Reading the interface between an antibody and ZapA

ZapA is a bacterial cell division protein that associates with the FtsZ ring. The version here comes from Synergistaceae, and the sequence may cover just one domain. The binder, an antibody Fv with a heavy chain (HC) and a light chain (LC), addresses a mostly helical site that also takes in some loop and strand.

Target sequence: MDEAREIRSLGDGRYTFWIGRGRYTLSTKIDSARFIRIVEDAGALVEAFPQNLGQDERLVLALLALENRVEELNDKIDALTEKFGAGGDGR

Starting design: VH: EVQLVESGPGLVKPSETLSLTCTVSRFSTSRQAWTWIRQPPGKGLEWIGGIYGTRNPFYSSWAKSRVTISVDTSKNQFSLKLSSVTAADTAVYYCARRTSSPDPSDPDSYLWGQGTLVTVSS VL: DIQMTQSPSSLSASVGDRVTITCQSIKSDIFYLLGWYQQKPGKAPKLLIYEANNLASGVPSRFSGSGSGTDFTLTISSLQPEDFATYYCAGLDIIRLTATFGQGTKVEIK

A model of the two together, with the target as the first chain:
């Protein structure tokens, strides 16, 4: 695994990391393990898109893929709510 | 050099759960996705699903209701569980590393395991 | 999921022939070609072309890929004895991150 672009902690909640071809630095109060997971998962998603696309294009596609995943989760929640809501009140 | 090895029972009874594990010699969730593909005897390749990170599985439409793909980073493994199997699920199962951006100098960018046959039979 | 149609399903050709295999996405809103794979009996598939037109490492230059949108082509400019195999295309549904293989094209010696 190439570790040259891994997320790095700069202390005091600051991080530098890469998403696709972009390098970013930001501060956060999010728990460090959680934040690192968010960054690594986001980076892995962007890398799932073809490299012959520009950085902007890959980020937009990643956003659309994430929004679809949220839609799928909401569909699952809606189905569970209908099932247990109907069963729970006896209707 | 990265190696992927499928393991699990070669015979599964109908209605039970097929369970396979892929062990990876250099496992990492960074910048990679891990996938399962199958091939029924004498037939074509069928993509099942994959996972990026440790918590983000993605599945073909036929697989969503029956398949769970998961990761155990402590063992360098990712797994496939396919529920309620029938004879139609008899196939060679492959695990593979998937990247959309292969490095031309890295022959491991598109590495597949050698495959394992799983037979569903009474 | 996207649907991929390969043509032809099989073909017979002689050493030295130019071979063309096509792959078409059917009923897909957004699609990218992940690549072309070669599979010989009893072996795992091997990547030949990634994306539409990039040769994978170690693949001979007689293999080439072309196409865009929903229509893609794999060409073998001068068929060699080691090229008799089954070939698959693989496409990506960008929104769902799901892949689909074409049904395969068997290339046989005549």
């Amino acid at each position: 695994m190439d570790e040259a672009r891994e997320i790095r902690s700069l202390g005091d909640g600051r991080y530098t990391f890469w998403i696709g071809r972009g390098r970013y630095t930001l501060s956060t109060k999010i728990d460090s393990a959680r934040f690192i997971r968010i960054v690594e998962d986001a980076g892995a998603l962007v890398e799932a898109f073809p490299q012959n696309l520009g950085q902007d294009e890959r980020l937009v596609l990643a956003l659309l893929a994430l929004e679809n995943r949220v839609e799928e989760l909401n569909d699952k929640i809606d189905a569970l709510t209908e099932k247990f809501g109907a069963g729970g009140d006896g209707r | 050099e990265v190696q992927l090895v499928e393991s699990g029972p070669g015979l599964v009874k109908p209605s039970e759960t097929l369970s396979l594990t892929c062990t990876v010699s250099r496992f990492s969730t960074s910048r990679q996705a891990w996938t399962w593909i199958r091939q029924p005897p004498g037939k074509g390749l069928e993509w099942i699903g994959g996972i990026y990170g440790t918590r983000n599985p993605f599945y073909s439409s036929w697989a969503k209701s029956r398949v769970t793909i998961s990761v155990d980073t402590s063992k360098n493994q990712f797994s496939l569980k396919l529920s309620s199997v029938t004879a139609a699920d008899t196939a060679v199962y492959y695990c593979a590393r998937r990247t959309s951006s292969p490095d031309p100098s890295d022959p491991d960018s598109y590495l597949w395991g050698q495959g394992t046959l799983v037979t569903v039979s009474s | 999921d996207i649907q991929m149609t390969q043509s032809p399903s099989s073909l017979s050709a002689s050493v030295g022939d130019r071979v063309t295999i096509t792959c078409q996405s059917i009923k897909s809103d957004i699609f990218y070609l992940l690549g072309w794979y070669q599979q010989k009996p009893g072996k795992a598939p091997k990547l030949l072309i990634y994306e539409a037109n990039n040769l994978a490492s170690g693949v001979p230059s007689r293999f080439s890929g072309s196409g865009s949108g929903t229509d893609f082509t794999l060409t073998i400019s001068s068929l060699q004895p080691e090229d008799f195999a089954t070939y698959y295309c693989a496409g990506l549904d960008i929104i769902r991150l799901t892949a689909t293989f074409g049904q395969g094209t068997k290339v046989e010696i005549k």

All structures and binding effects here are computed, not measured, so they may be mistaken. Numbering runs sequentially along each chain, without an antibody numbering scheme. Binder residues carry HC or LC, and unlabelled residues belong to the target. Each variant is built on the best design so far and compared with it, and only improvements are carried forward.

What does HC Tyr52Glu + HC Thr54Ser + LC Ile94Leu do to the starting design?

Result: Predicted binding is reduced. In the starting design, HC Tyr52 in CDR-H2 rests against Asp41, Ala44 and Leu45, HC Thr54 grazes Arg37 and Asp41, and LC Ile94 in CDR-L3 meets Phe49 and Leu61. The variant cannot be placed reliably, so its contacts are unknown. A glutamate beside Asp41 and nonpolar side chains is a plausible cause.

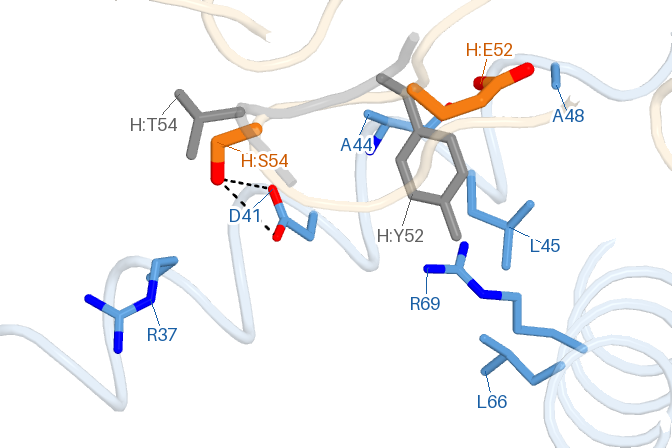
HC Tyr52Glu + HC Thr54Ser near Arg37, Asp41, Ala44 and Leu45, with old side chains in gray, new ones in orange and target residues in blue. Only one of the repeated predictions is pictured each time, with dashes for its possible hydrogen bonds; only those that persist from model to model count as bonds in the text.

How does HC Tyr52Asp + HC Thr54Val + LC Leu92Asn + LC Ile95Val fare?

Result: It is a much poorer predicted binder, with no dependable model of the complex. An acid again replaces the ring of HC Tyr52. Valine also shortens LC Ile95, which lay against Leu64 and Asn68, while LC Leu92 only brushed Ala48. Lost nonpolar contact may matter, but the four replacements cannot be separated.

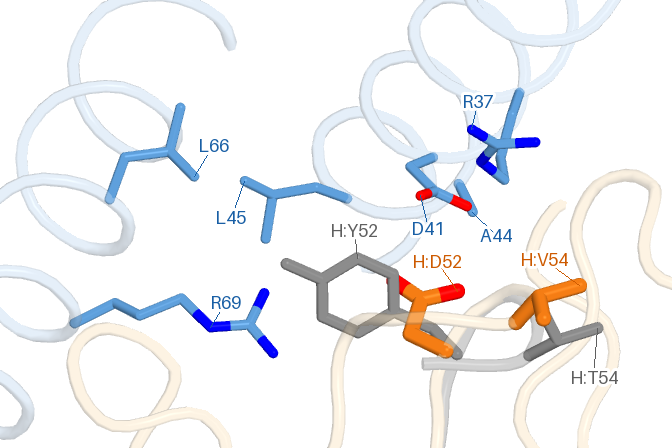
HC Tyr52Asp + HC Thr54Val near Arg37, Asp41, Ala44 and Leu45.

What about HC Gly53Leu + HC Ser100Thr + LC Arg96Ser?

Result: Predicted binding is weaker, and the variant's position is uncertain. HC Ser100 in CDR-H3 had hydrogen bonded to the backbone of Ala48 and Phe49, while HC Gly53 and LC Arg96 lightly touched Asp41 and Asn68, respectively. Threonine keeps the hydroxyl, but its extra methyl, or a leucine where there was no side chain, could crowd the fit.

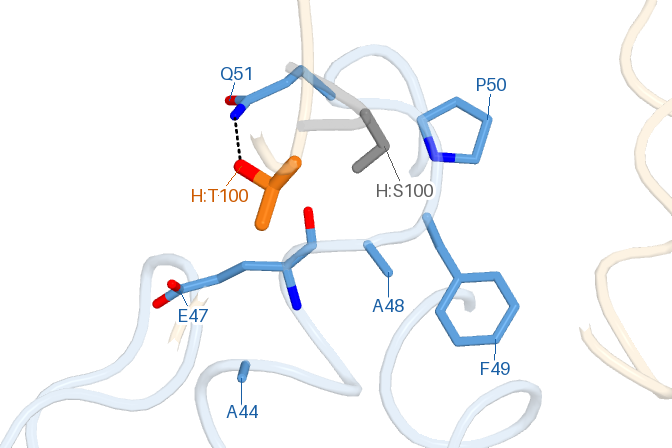
HC Ser100Thr beside Glu47, Ala48, Phe49 and Pro50.

What follows from HC Arg26Leu + HC Ser28Leu + LC Leu97Arg?

Result: Predicted binding drops sharply, and no convincing arrangement emerges. The two CDR-H1 positions had little contact beyond a brush between HC Arg26 and Met1. LC Leu97, however, sat against Leu45 and Phe49. Burying a charge among such greasy residues is costly, which makes the new arginine the likeliest culprit.

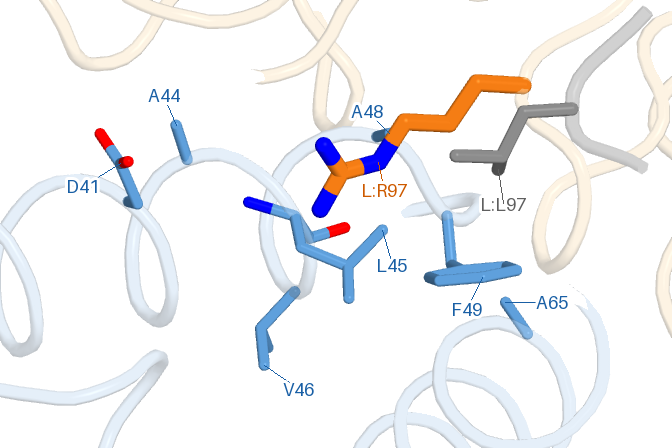
LC Leu97Arg, laid onto the earlier design's pose, near Leu45, Ala48, Phe49 and Ala65.

What happens with HC Asn56Leu?

Result: This variant is a better predicted binder and becomes the best design so far. The asparagine in CDR-H2 only skimmed Asp41 and Arg69, whereas leucine settles against Leu45 and Leu66. A nonpolar side chain appears to suit this pair of leucines.

The interface also shifts elsewhere. HC Ser30 gains a hydrogen bond to Glu40, and HC Arg31 gains one to the Trp18 backbone along with contact with Gly43. HC Tyr52 loses contact with Asp41, and LC Tyr32 with the target's Leu53.

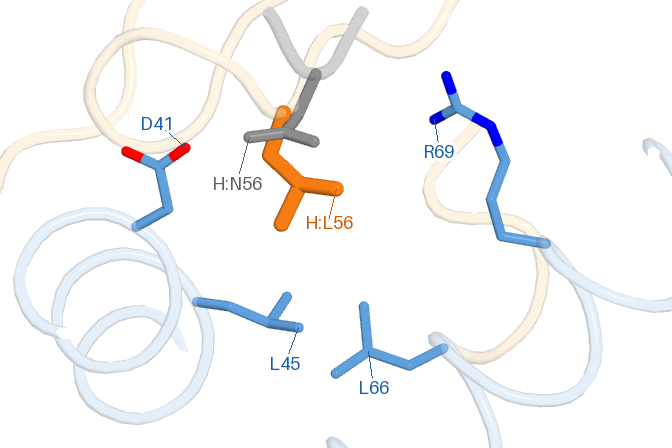
HC Asn56Leu among Asp41, Leu45, Leu66 and Arg69.

How does HC Gly53Leu + HC Phe58Glu + LC Ile94Arg compare?

Result: Predicted binding is far weaker. HC Leu53 reaches Asp41 and Leu45, and HC Glu58 turns a faint contact with Arg69 into a salt bridge, but also comes near the like charge of Glu72. LC Arg94 puts a charge against Phe49 and Leu61, where isoleucine had been. Meanwhile HC Arg55 loses its backbone hydrogen bond to Asp41, and HC Leu56 leaves Leu66. Poorly placed charges and a disturbed CDR-H2 probably outweigh the new contacts.

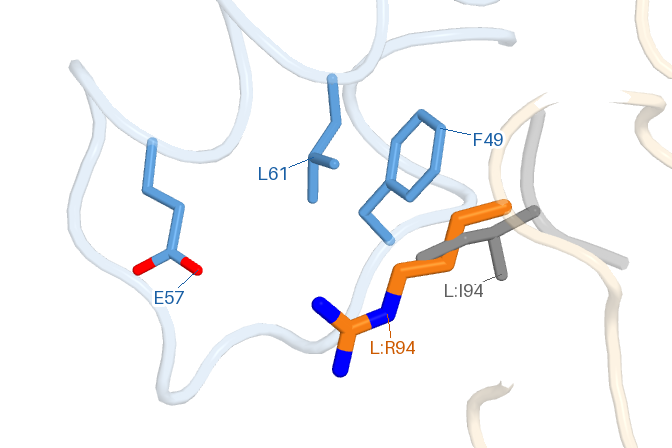
LC Ile94Arg near Phe49, Glu57 and Leu61.

What is the effect of HC Tyr52Lys + HC Gly53Arg + HC Arg55Thr?

Result: The trio is predicted to destabilize the complex greatly, leaving no trustworthy structure. HC Tyr52 had covered Ala44, Leu45 and Ala48, with HC Gly53 just reaching Asp41 and Ala44. HC Arg55 lay against the similarly charged Arg37, and its backbone bonded to Asp41. Any relief from removing that repulsion is perhaps swamped by two long, charged side chains at a largely nonpolar surface.

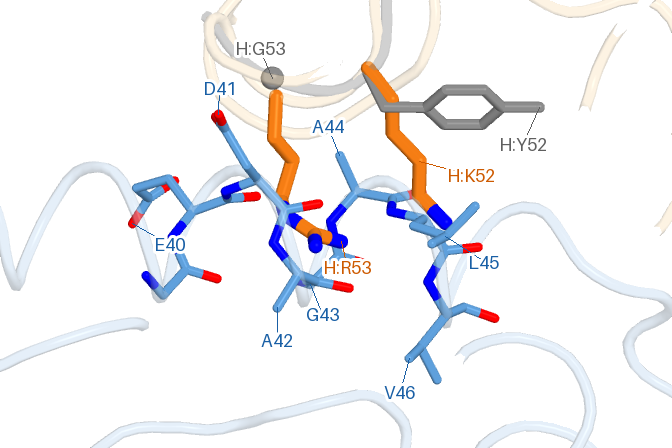
HC Tyr52Lys + HC Gly53Arg, laid onto the earlier design's pose, near Glu40, Asp41, Ala44 and Leu45.

Where does HC Tyr52Phe + HC Leu56Phe + HC Ser101Thr + LC Leu97Val lead?

Result: The variant is a poorer predicted binder. HC Phe52 keeps Ala44 and Ala48, HC Phe56 keeps Leu66 and meets Asp41, and both lose Leu45. LC Val97 hardly reaches Phe49 and Ala65 and also lets go of Leu45. HC Thr101 trades contact with Pro50 for a hydrogen bond to Gln51, and HC Arg31 loses a salt bridge with Glu47. Although HC Phe58 picks up Leu45, the looser fit around that residue suggests that shape matters as well as greasiness.

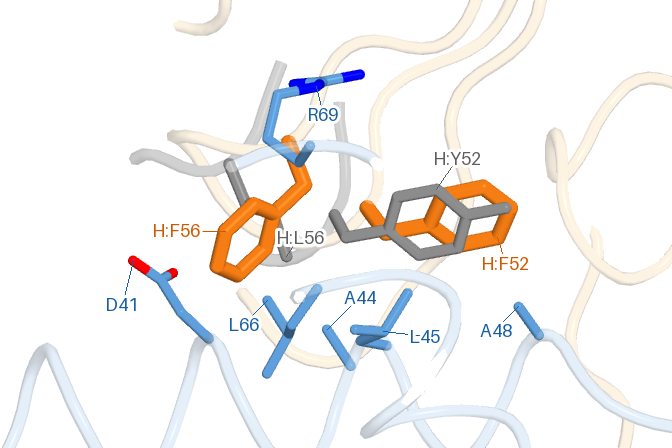
HC Leu56Phe + HC Tyr52Phe around Asp41, Ala44, Leu45 and Leu66.

What does HC Arg31His change?

Result: Predicted binding is reduced. This CDR-H1 arginine made a salt bridge with Glu47, hydrogen bonded to the Trp18 backbone and touched Glu40 and Gly43. Histidine simply rests against Arg5 and Glu47. The hydrogen bond to Glu40 passes from HC Ser30 to HC Thr29, and HC Ser100 loses its bond to Ala48. Shorter and mostly neutral, histidine seems unable to stand in for arginine on this acidic stretch.

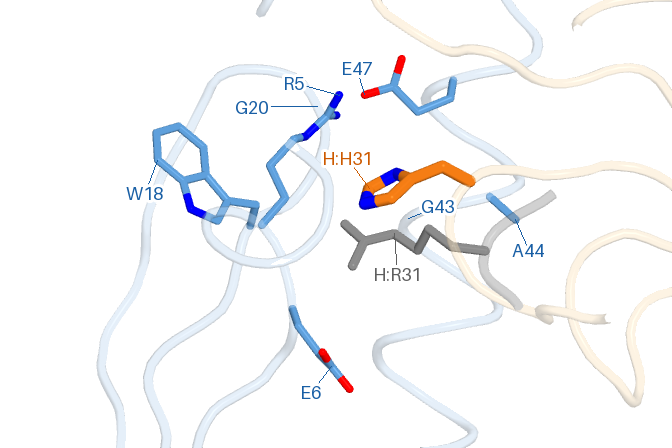
HC Arg31His near Arg5, Trp18, Gly43 and Glu47.

How does HC Tyr52Lys + HC Ser101Met + HC Asp103Glu turn out?

Result: This is a far poorer predicted binder, and its placement is unresolved. In CDR-H3, HC Ser101 had touched Pro50 and HC Asp103 had grazed Gln51. Those contacts were modest, so suspicion falls again on a charge replacing HC Tyr52 over Ala44, Leu45 and Ala48.

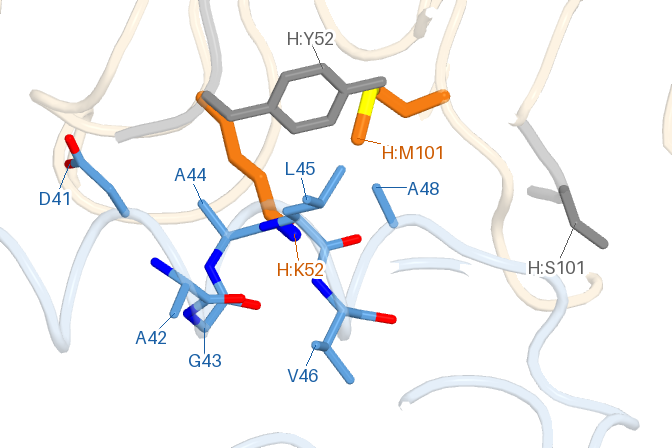
HC Tyr52Lys + HC Ser101Met, laid onto the earlier design's pose, with Asp41, Ala44, Leu45 and Ala48.

What comes of HC Thr54Ile + HC Arg98Lys + LC Leu97Met?

Result: Predicted binding is stronger, and all three replacements enter the best design so far. HC Ile54 gives up threonine's side-chain hydrogen bond to Asp41, keeps the backbone one and leans on Arg37. LC Met97 preserves leucine's contacts with Leu45, Phe49 and Ala65, and HC Lys98 in CDR-H3 comes just within reach of Ala48. Elsewhere, HC Phe58 gains Leu45, and HC Ser100 exchanges its bond to Ala48 for contact with Glu47. Closer nonpolar packing could explain the gain, though no single replacement can be credited.

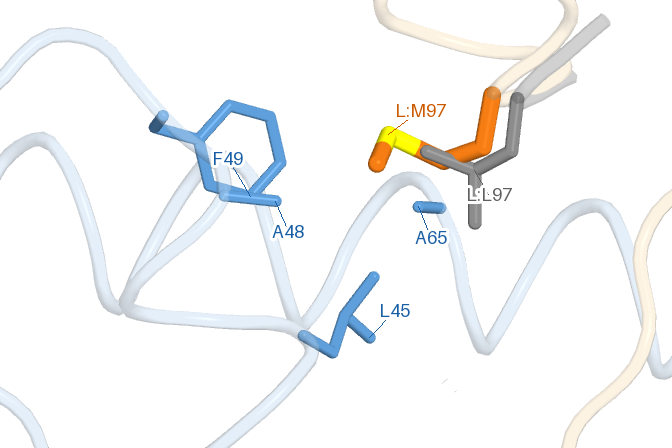
LC Leu97Met with Leu45, Ala48, Phe49 and Ala65.

What does HC Tyr52Asp + HC Ile54Leu + HC Phe58Asp + LC Ile94Met do?

Result: Predicted binding is greatly reduced, with no reliable structure to inspect. The replacements at HC Ile54, beside Arg37, and LC Ile94, beside Phe49 and Leu61, stay nonpolar. The others turn two rings that touched Leu45 into small acids, probably the more damaging change.

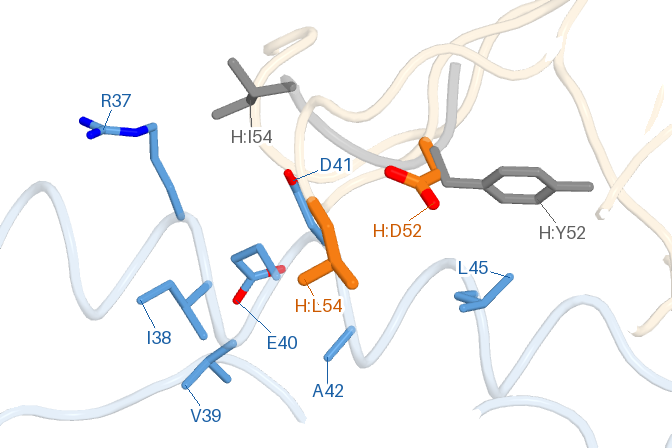
HC Ile54Leu + HC Tyr52Asp, laid onto the earlier design's pose, near Arg37, Asp41 and Leu45.

How does LC Leu33Asp compare?

Result: Predicted binding is essentially unchanged, so leucine stays. This CDR-L1 residue had no consistent target contact, and aspartate only brushes Ala48 and Pro50. A charge seems tolerable at this edge of the interface.

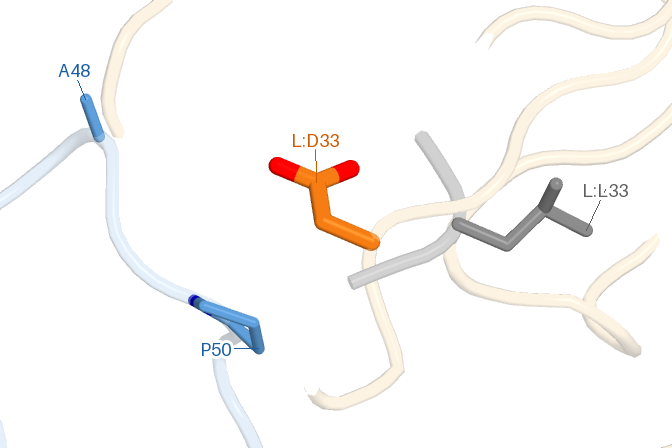
LC Leu33Asp near Ala48 and Pro50.

What happens with HC Ser30Ala?

Result: The variant is about as good a predicted binder, and is not kept. By now HC Ser30 only grazes Glu40, and alanine makes no lasting contact. Neighboring HC Thr29 gains a hydrogen bond to Glu40, which may offset any small loss.

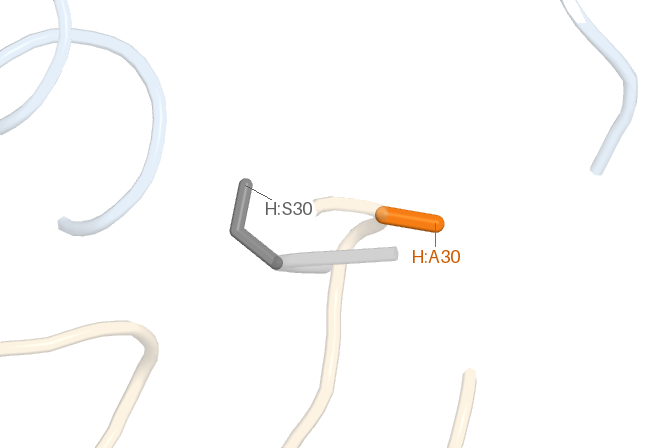
HC Ser30Ala, with the old binder laid onto the new pose and no target residue close enough to draw.

What about HC Arg31Glu + HC Leu56Phe + LC Ile95Val?

Result: The combination is predicted to destabilize the complex severely, and it cannot be positioned with confidence. HC Arg31 had salt bridges with Glu40 and Glu47, so glutamate would likely turn attraction into repulsion. Reshaping HC Leu56 against Asp41, Leu45 and Leu66, and trimming LC Ile95 against Leu64 and Asn68, may add to the cost.

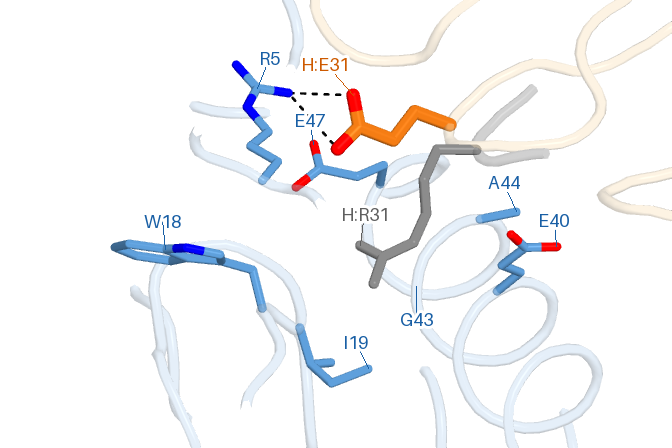
HC Arg31Glu near Trp18, Glu40, Gly43 and Glu47.

What is the effect of LC Ile95Tyr?

Result: Predicted binding stays about level, and isoleucine remains. Tyrosine touches Leu64, Ala65 and Asn68 only lightly, where isoleucine sat firmly against Leu64 and Asn68. New contacts with Gln51 from HC Pro104 and LC Glu51 may compensate.

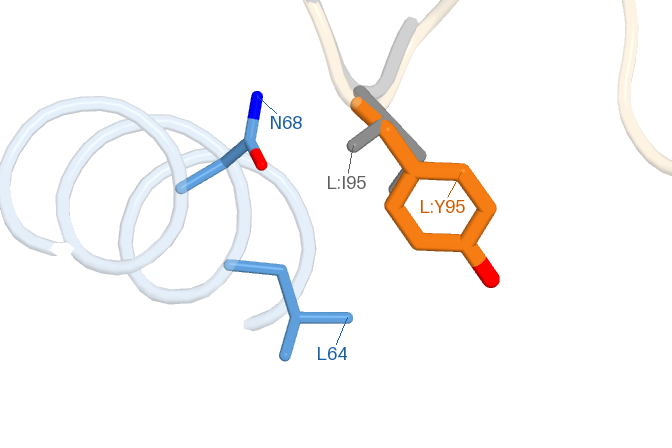
LC Ile95Tyr beside Leu64 and Asn68.

How does HC Thr29Asn + HC Tyr110Asp + LC Asn53Ser + LC Ile94Leu fare?

Result: Predicted binding is improved, and all four replacements are kept. HC Asn29 faintly reaches Met1 and Glu6, while HC Asp110 and LC Ser53, like their predecessors, make no stable target contact. LC Leu94 retains Phe49 but loses Leu61. HC Leu56 gains Arg69 and LC Leu33 gains Pro50, but HC Arg31 and HC Ser100 lose their links to Glu47, and HC Phe58 leaves Leu45. These contacts do not clearly explain the gain. LC Ile94Leu also appeared in the first variant, so that setback more likely came from its companions.

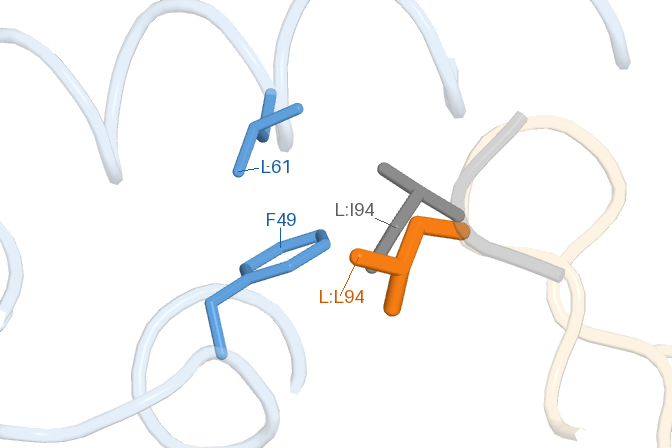
LC Ile94Leu beside Phe49 and Leu61.

That variant is the best overall, a far better predicted binder than the start, with a confidently modelled interface. It carries HC Thr29Asn + HC Thr54Ile + HC Asn56Leu + HC Arg98Lys + HC Tyr110Asp + LC Asn53Ser + LC Ile94Leu + LC Leu97Met.

Final design: VH: EVQLVESGPGLVKPSETLSLTCTVSRFSNSRQAWTWIRQPPGKGLEWIGGIYGIRLPFYSSWAKSRVTISVDTSKNQFSLKLSSVTAADTAVYYCARKTSSPDPSDPDSDLWGQGTLVTVSS VL: DIQMTQSPSSLSASVGDRVTITCQSIKSDIFYLLGWYQQKPGKAPKLLIYEASNLASGVPSRFSGSGSGTDFTLTISSLQPEDFATYYCAGLDLIRMTATFGQGTKVEIK

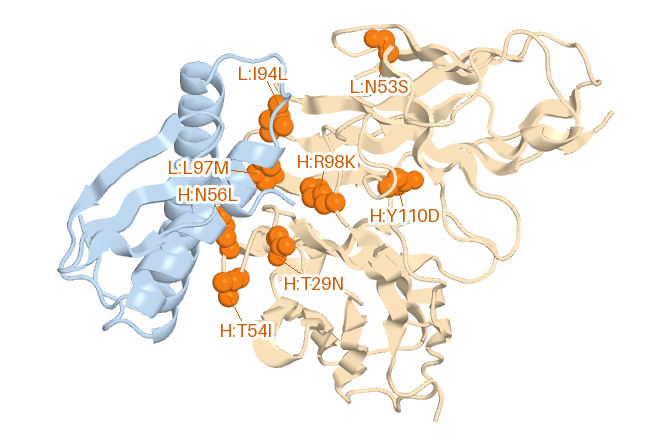
The whole final complex, with the target in pale blue, the binder in pale orange and side chains that differ from the start as orange spheres.

The predictions favor a well-fitted nonpolar cover around Leu45 and Phe49. HC Tyr52 lays a ring over Ala44, Leu45 and Ala48. HC Leu56, the only replacement to improve predicted binding on its own, spans Leu45 and Leu66. From the other chain, LC Met97 reaches Leu45, Phe49 and Ala65, LC Leu94 meets Phe49, and LC Ile95 covers Leu64 and Asn68, where tyrosine does about as well.

Around that core, the models favor a long positive side chain at HC Arg31, pairing with Glu40 and the Trp18 backbone. The CDR-H2 backbone hydrogen bonds to Asp41 and Arg69, the small polar HC Ser100 bonds to the Ala48 backbone, and framework HC Lys64 pairs with Glu72.

The predictions argue against replacing HC Arg31 with histidine or an acid. They also disfavor charges in place of HC Tyr52, HC Phe58, LC Leu94 or LC Met97, bulk in place of HC Gly53, a ring in place of HC Leu56, and shortening LC Ile95 or LC Met97 to valine, although these changes were only seen in combinations. HC Ser30 and LC Leu33 appear to leave more freedom.